The binder covers a mostly beta-strand surface of Cas2, a CRISPR-associated endoribonuclease from Methanomicrobiales, along with neighbouring loops and the C-terminal tail. Structures and changes in binding are all computational predictions, with no measurement to confirm them.

Target: MYVIIVYDINVDRVSKVCNFLRRYLTRVQNSVFEGEITDKQYAEIEYGLKHIIKKDEDSIRWYSFRMQDQVKVSSLGVEKADLCNII

Starting nanobody: QVKLQESGGGLVQPGGSLRLSCASSVPVSDLLFMGWYRQAPGKQRELVAGIFKLGKPIYADSVKGRFTISRDDAKNTVFLQMNSLTTEDTAVYYCNALYYVRSDIGSYWGQGTQVTVSS

Structure prediction before any mutation:
Amino acid sequence: MYVIIVYDINVDRVSKVCNFLRRYLTRVQNSVFEGEITDKQYAEIEYGLKHIIKKDEDSIRWYSFRMQDQVKVSSLGVEKADLCNII
Amino acid sequence: QVKLQESGGGLVQPGGSLRLSCASSVPVSDLLFMGWYRQAPGKQRELVAGIFKLGKPIYADSVKGRFTISRDDAKNTVFLQMNSLTTEDTAVYYCNALYYVRSDIGSYWGQGTQVTVSS
């Protein structure tokens, strides 16, 4: 699958999130990573992020693209208002 | 605040070709993703093709080998070249862009362009 991950993380934890995501993905701009990953790697990323973030302060959203699938949007932490609907 | 304008739709015979264009009000190189979706009558909208900021294209299995997506940064436009068209390709085609704004991704849609494949 191909993913785009965007995050808004407290300065105390942002470097740890960035360094963790670099193991799997390419940073394309500040707070945004993208790349092709396996289902196993997706689960590893989700697990690792859950251990780094503070759910009541931090926000992560990712978009997952599979062939034949609609864009799947997922989030961890504080929900942010979308500027537009994704569907 | 991304405005998208589709063009290039129309009526074409089976086996024919069309080229769709999607012009963007922001630089296409700044978009995280730009995709073409289609919706036929009575069906759900489906992703047809897309291109990521790093330049990787993706295609639905039903269009692989027939459709080609490309990005032209100088023209600020994404193109969908559609070859070997069949009646199953008849739909309204929508352009979509994902753009990073204020610590989140916004999703923006054009108004659509009709493609009709009919003898």

Numbering runs sequentially along each chain, not by an antibody scheme. Every replacement is in the binder, and each round starts from the running best.

## Round 1

When D30R, F52Y and L54G are applied, predicted contact with the target should weaken sharply. No reliable pose emerges. In the starting CDR2, F52 rests on the target's Y2, I4 and F65, and L54 on its T26, V28 and E34. A hydroxyl in the first, greasy patch and a missing side chain in the second could both be costly. D30 in CDR1 only grazes the target.

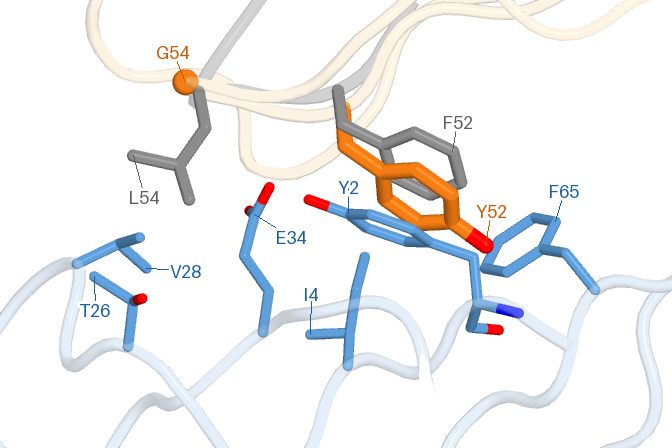
F52Y and L54G, laid onto the earlier pose near target Y2, I4, V28 and F65, with old side chains gray, new ones orange and target residues blue. Throughout, dashed lines are the polar contacts of just the one model drawn; the text goes by what most predictions agree on, which may be fewer bonds.

## Round 2

Engineered into the running best, L32Y, L54K, Y100L and Y108F greatly loosen predicted binding. The model cannot place this variant with confidence. Tyrosine may crowd L32's spot against target I4 and V32, lysine brings charge to L54's packing site, and CDR3 loses the Y100 ring that covers target V6, Q29 and V32.

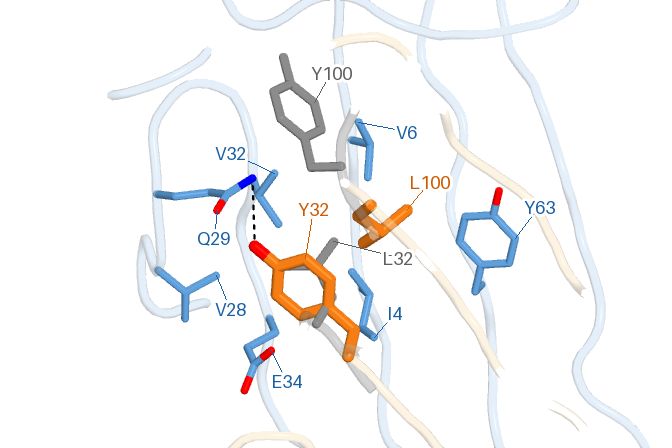
L32Y and Y100L beside target I4, V6, Q29 and V32.

## Round 3

Binding is evaluated for L32F, F52I, L54A and K56S, which badly hurt it in the prediction. Again there is no trustworthy pose. Two hydrophobic CDR2 side chains shrink, position 32 grows, and serine cannot supply K56's salt bridge to target E36. Their separate costs are unknown.

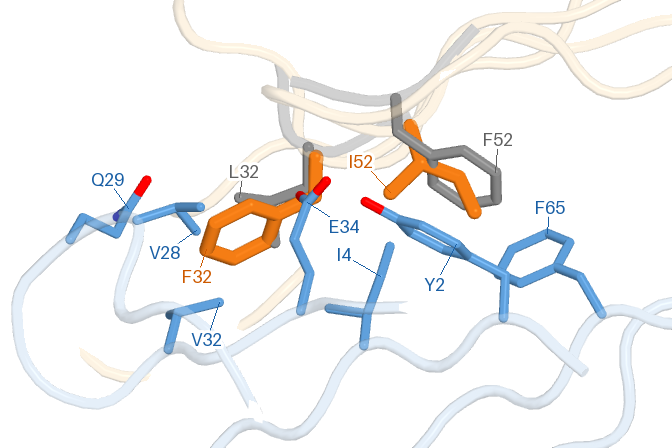
F52I and L32F, laid onto the earlier pose near target Y2, I4, V32 and F65.

## Round 4

With K53T, I58L and G106A, predicted binding weakens. In CDR2, T53 still meets target V28 but lacks lysine's hydrogen bond to Q29, perhaps being too short to reach. L58 keeps target F65 and adds Q68, while A106 makes no stable contact. The binder's L98 also slips off target Y63.

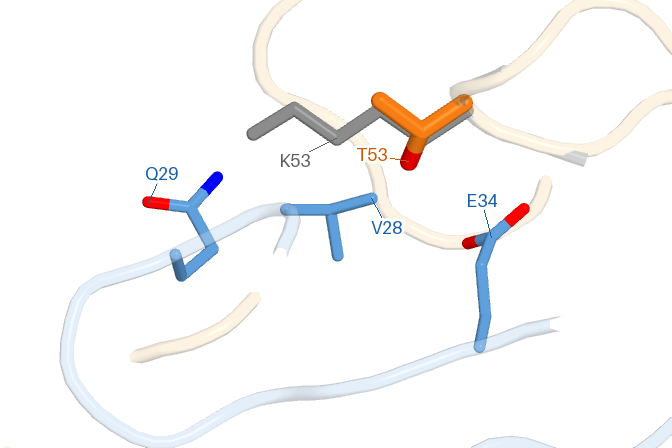
K53T beside target V28, Q29 and E34.

## Round 5

Annotation for L32N and K53M: predicted to be affinity-enhancing. N32 trades packing on target I4 and V32 for a hydrogen bond to Q29. M53 gives up its own bond to that glutamine but stays on V28, a natural partner for an uncharged chain. The binder's D104 also no longer sits near the like-charged target D82, which may help, although S107 loses a hydrogen bond. Both replacements are carried forward.

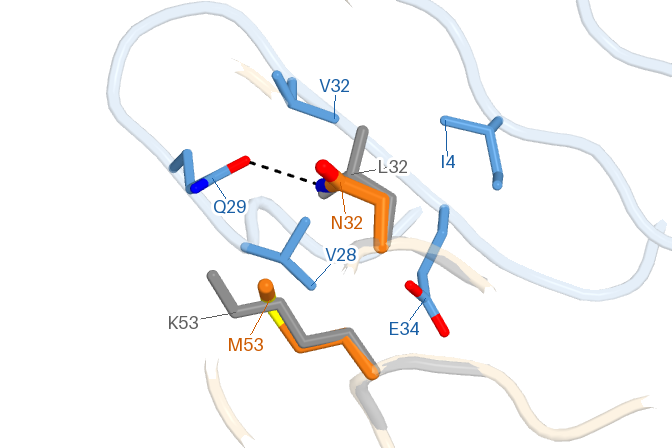
L32N and K53M beside target I4, V28, Q29 and V32.

## Round 6

F33P, F52S, S107A and Y108H are expected to weaken binding severely. No dependable pose is found. F33 and F52 both lean on target F65, so removing both rings plausibly strips a hydrophobic cluster, and proline may distort CDR1. Positions 107 and 108 have little contact to lose here.

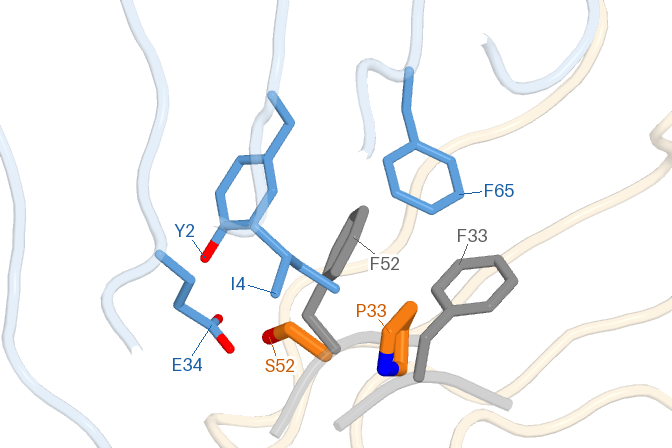
F52S and F33P, laid onto the earlier pose near target Y2, I4 and F65.

## Round 7

When F52V, K56R, L98V and Y108F are applied, modelled contact with the target should fall steeply. The pose is again uncertain. Arginine preserves the charge facing target E36, but the valines offer less reach than F52 has toward target I4 and F65, or L98 toward Y63. Hydrophobicity alone may not suffice.

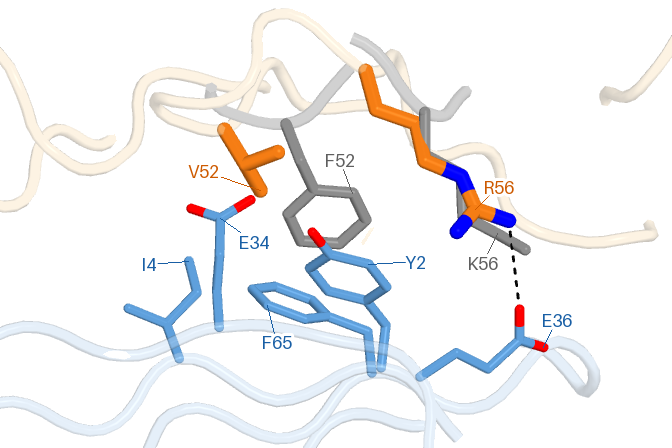
F52V and K56R beside target Y2, I4, E36 and F65.

## Round 8

Engineered into the running best, P57K, S103N and Y108L tighten predicted binding. In CDR3, N103 settles against target D8, which serine only brushed, and L108 reaches target N85, where tyrosine had no lasting contact. The binder's Q1 and Y99 also engage the target's tail, and Y100 gains target S31. Position 57 makes no stable contact either way, so the benefit probably comes from CDR3. All three are kept.

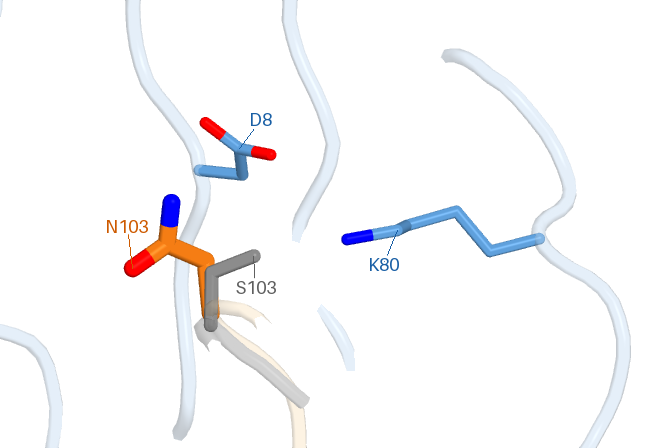
S103N beside target D8 and K80.

## Round 9

Binding is evaluated for I58D, Y99L, R102L and L108H, which hurt it in the prediction. I58 lies against target F65 and M67, a nonpolar surface ill suited to aspartate, and D58 only skims M67. L99 loses tyrosine's hydrogen bond to the backbone of target I86, H108 leaves N85, and L102 has no stable contact. Gains elsewhere apparently do not compensate.

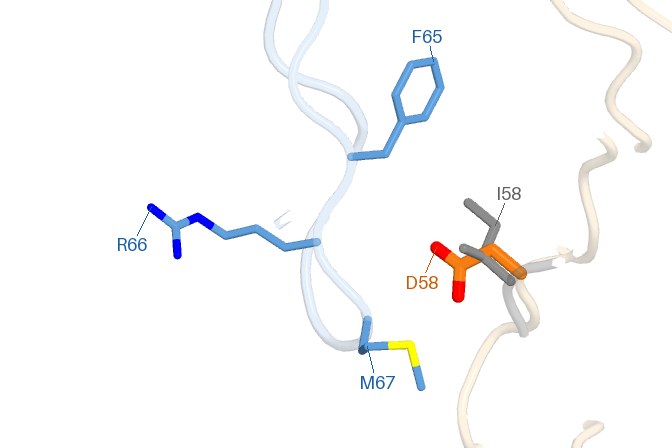
I58D beside target F65, R66 and M67.

## Round 10

With L98E, V101T, R102F and I105M, predicted binding weakens drastically. No convincing pose remains. Glutamate puts a charge where L98 meets target Y63, and flexible methionine replaces a branched I105 nestled among target I4, V6, V32 and Y63. These seem likelier causes than the lightly engaged positions 101 and 102.

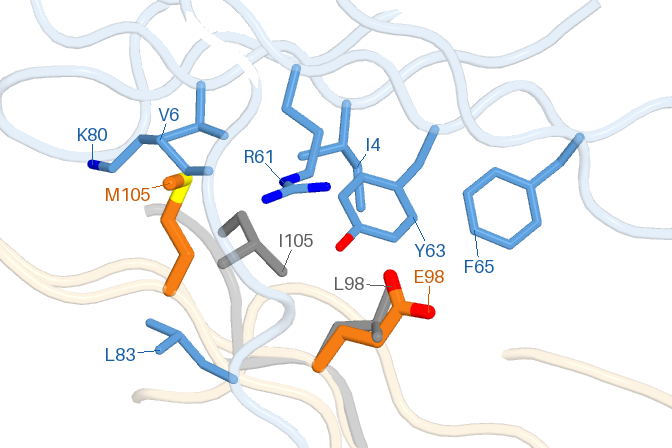
I105M and L98E, laid onto the earlier pose near target I4, V6 and Y63.

## Round 11

Annotation for M34V, L98F, Y99L and G106A: affinity-enhancing, as computed. F98 spans target I4, Y63 and F65, where leucine reached only Y63, suggesting that the larger ring fills this patch better. L99 exchanges its hydrogen bond for packing on target I87, and A106 meets L83 and I87. The binder's V2 gains a backbone hydrogen bond with that terminal isoleucine, while its V34 makes no stable contact.

All four are carried forward. Y99L and G106A each appeared in a losing combination earlier, a reminder that a group's result says little about any one member.

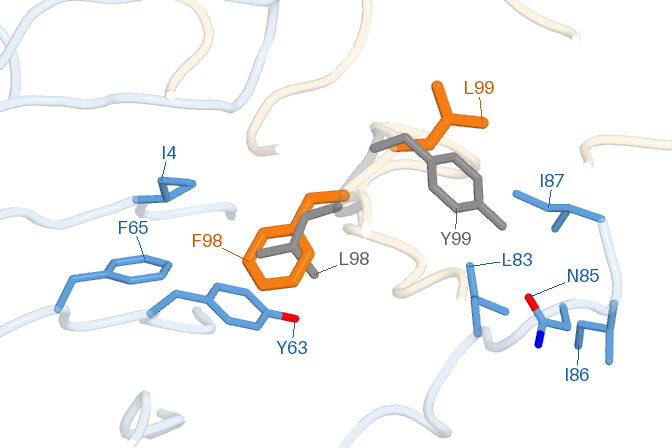
L98F and Y99L beside target I4, Y63, F65 and I87.

## Round 12

Y59F, Y100F and D104E are expected to weaken binding. F100 still packs widely but loses tyrosine's hydrogen bond to the backbone of target S31. E104 keeps the charge yet loses the salt bridge to target R61, so length probably matters. The pose shifts: F59 gains a backbone bond to target Q68, but the binder's F33 and I58 leave target F65.

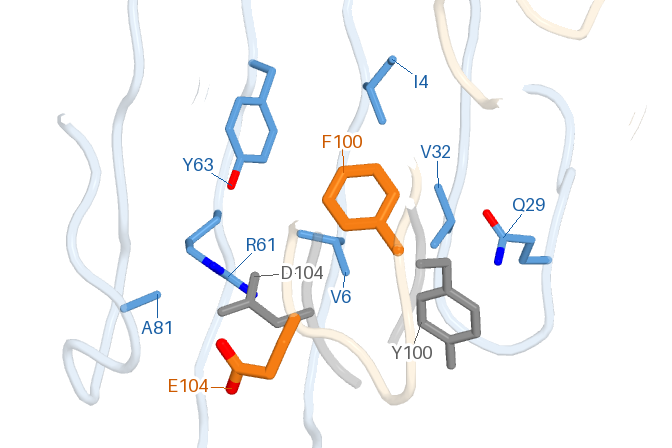
Y100F and D104E beside target V6, Q29, V32 and R61.

## Round 13

When D104A, S107W and L108A are applied, predicted contact with the target should weaken greatly. A104 cannot pair with target R61, and A108 no longer reaches I87. W107 finds target Y63 and I86 but loses serine's backbone bond with L83. Its bulk may displace the target's tail, since the binder's V2 also loses its bond there.

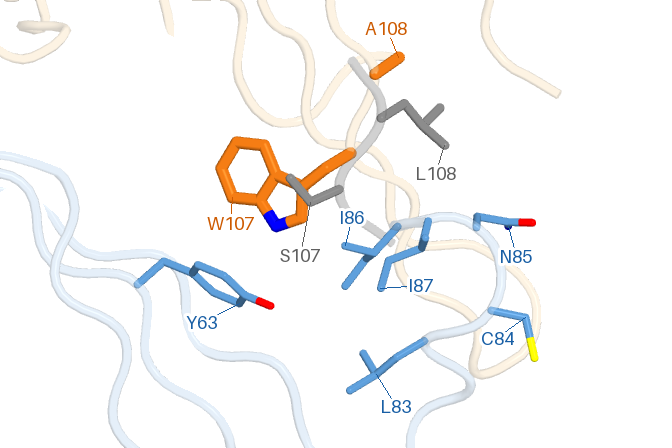
S107W and L108A beside target Y63, L83, I86 and I87.

## Round 14

Engineered into the running best, M53K, N103S, S107D and L108Y loosen predicted binding. K53 regains its hydrogen bond to target Q29, and S103 still touches D8. The clearer losses lie along the tail, where D107 drops the backbone bond with target L83 and Y108 leaves I87. The binder's F98 also loses target I4.

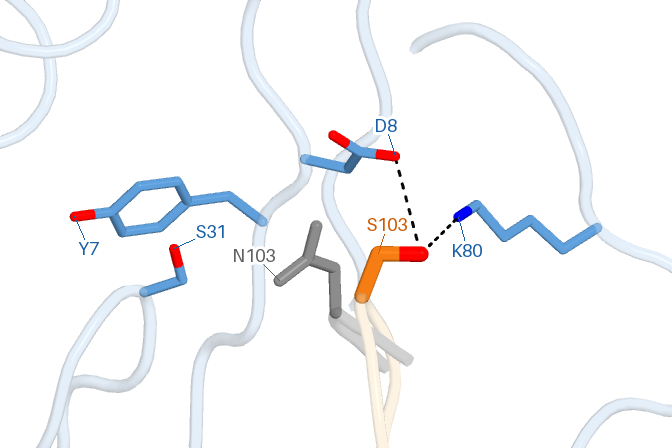
N103S beside target Y7, D8, S31 and K80.

## Round 15

Binding is evaluated for L54F, Y100A, R102K and S107K, which hurt it heavily in the prediction. F54 retains leucine's contacts, and position 102 remains marginal. A100, however, keeps only a trace of tyrosine's hold on target V6, Q29, S31 and V32, and K107 loses the backbone bond with L83. These last two are the likelier causes.

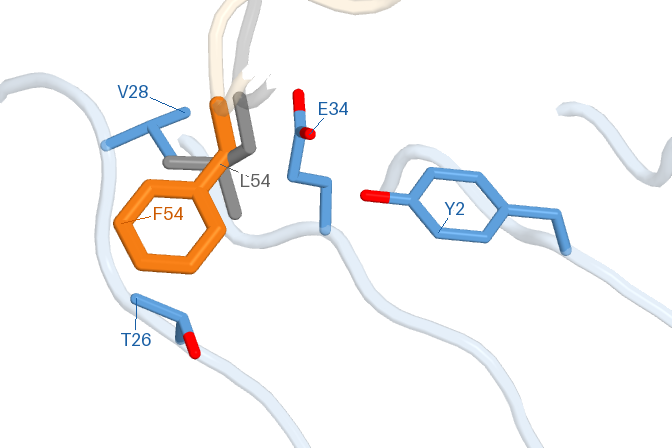
L54F beside target Y2, T26, V28 and E34.

## Round 16

With Y59R and Y100W, predicted binding weakens. Position 59 in CDR2 only brushes target M67 either way. W100 covers the same target residues as tyrosine but lacks the hydrogen bond to the S31 backbone, and the binder's N103 leaves target D8. As with phenylalanine, a ring without the hydroxyl seems insufficient.

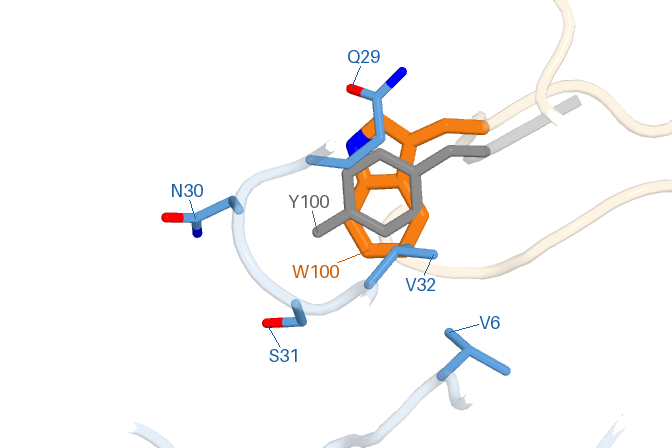
Y100W beside target V6, Q29, S31 and V32.

## Round 17

Annotation for L54A, L99V and D104P: predicted to be strongly affinity-reducing. A54 keeps its backbone bond to target E34 but no longer covers T26 and V28. V99 loses target I87, and P104 removes the salt bridge to R61. The pose shifts, perhaps because both CDR2 and CDR3 lose footholds.

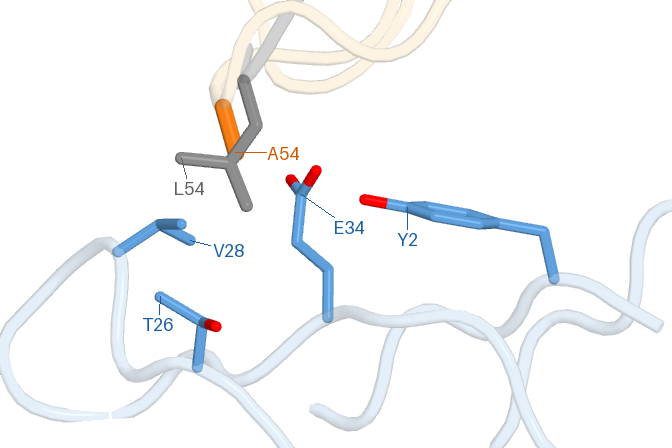
L54A beside target Y2, T26, V28 and E34.

## Round 18

N32L, F98L, L99K and N103G are expected to weaken binding. L32 returns to target I4 and V32 at the cost of the Q29 hydrogen bond, and L98 retreats to Y63 alone. K99 leaves the nonpolar target I87, and G103 only grazes D8. The result is consistent with the earlier gains at these positions, without isolating any of them.

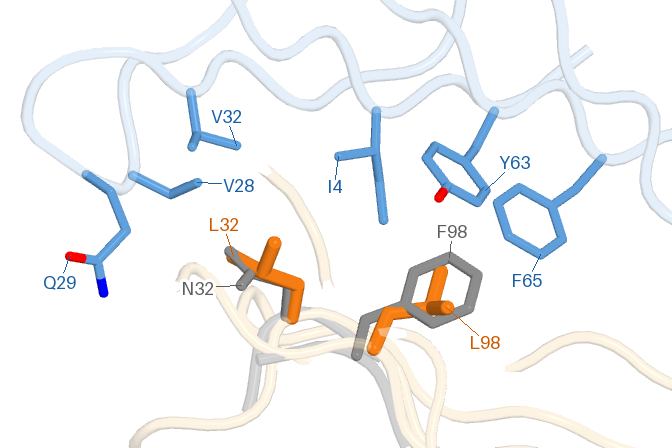
N32L and F98L beside target I4, Q29, Y63 and F65.

## The best design

The round 11 design is the best overall, with a confidently modelled interface and predicted binding far better than at the start. It carries L32N, M34V, K53M, P57K, L98F, Y99L, S103N, G106A and Y108L.

Final nanobody: QVKLQESGGGLVQPGGSLRLSCASSVPVSDLNFVGWYRQAPGKQRELVAGIFMLGKKIYADSVKGRFTISRDDAKNTVFLQMNSLTTEDTAVYYCNAFLYVRNDIASLWGQGTQVTVSS

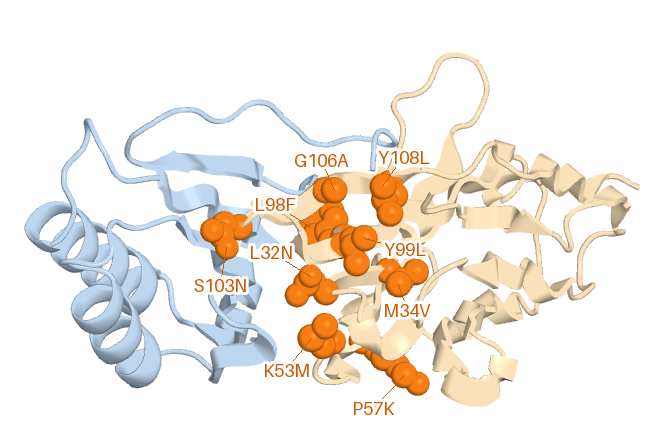
The final complex, with the target pale blue, the binder pale orange and side chains that differ from the start as orange spheres.

## What this target wants

Replacements always came in groups, so individual preferences are inferences. The predictions favor nonpolar cover for the target's Y2, I4, V6, Y63 and F65, supplied by phenylalanines at binder positions 33, 52 and 98 and isoleucines at 58 and 105. Binder L54 and M53 cover the area around target V28.

Around this core, they favor well-placed polar groups: binder N32 for target Q29, Y100 for the S31 backbone, N103 beside D8, K56 for E36 and D104 for R61. Along the target's tail, they favor aliphatic side chains at binder positions 99, 106 and 108, with a small serine at 107 that bonds through its backbone.

The predictions argue against shrinking binder F52 or L54, replacing Y100 or D104 even with close relatives, putting bulk or charge at 107, and placing charges against the target's hydrophobic patches at binder positions 58, 98 or 99.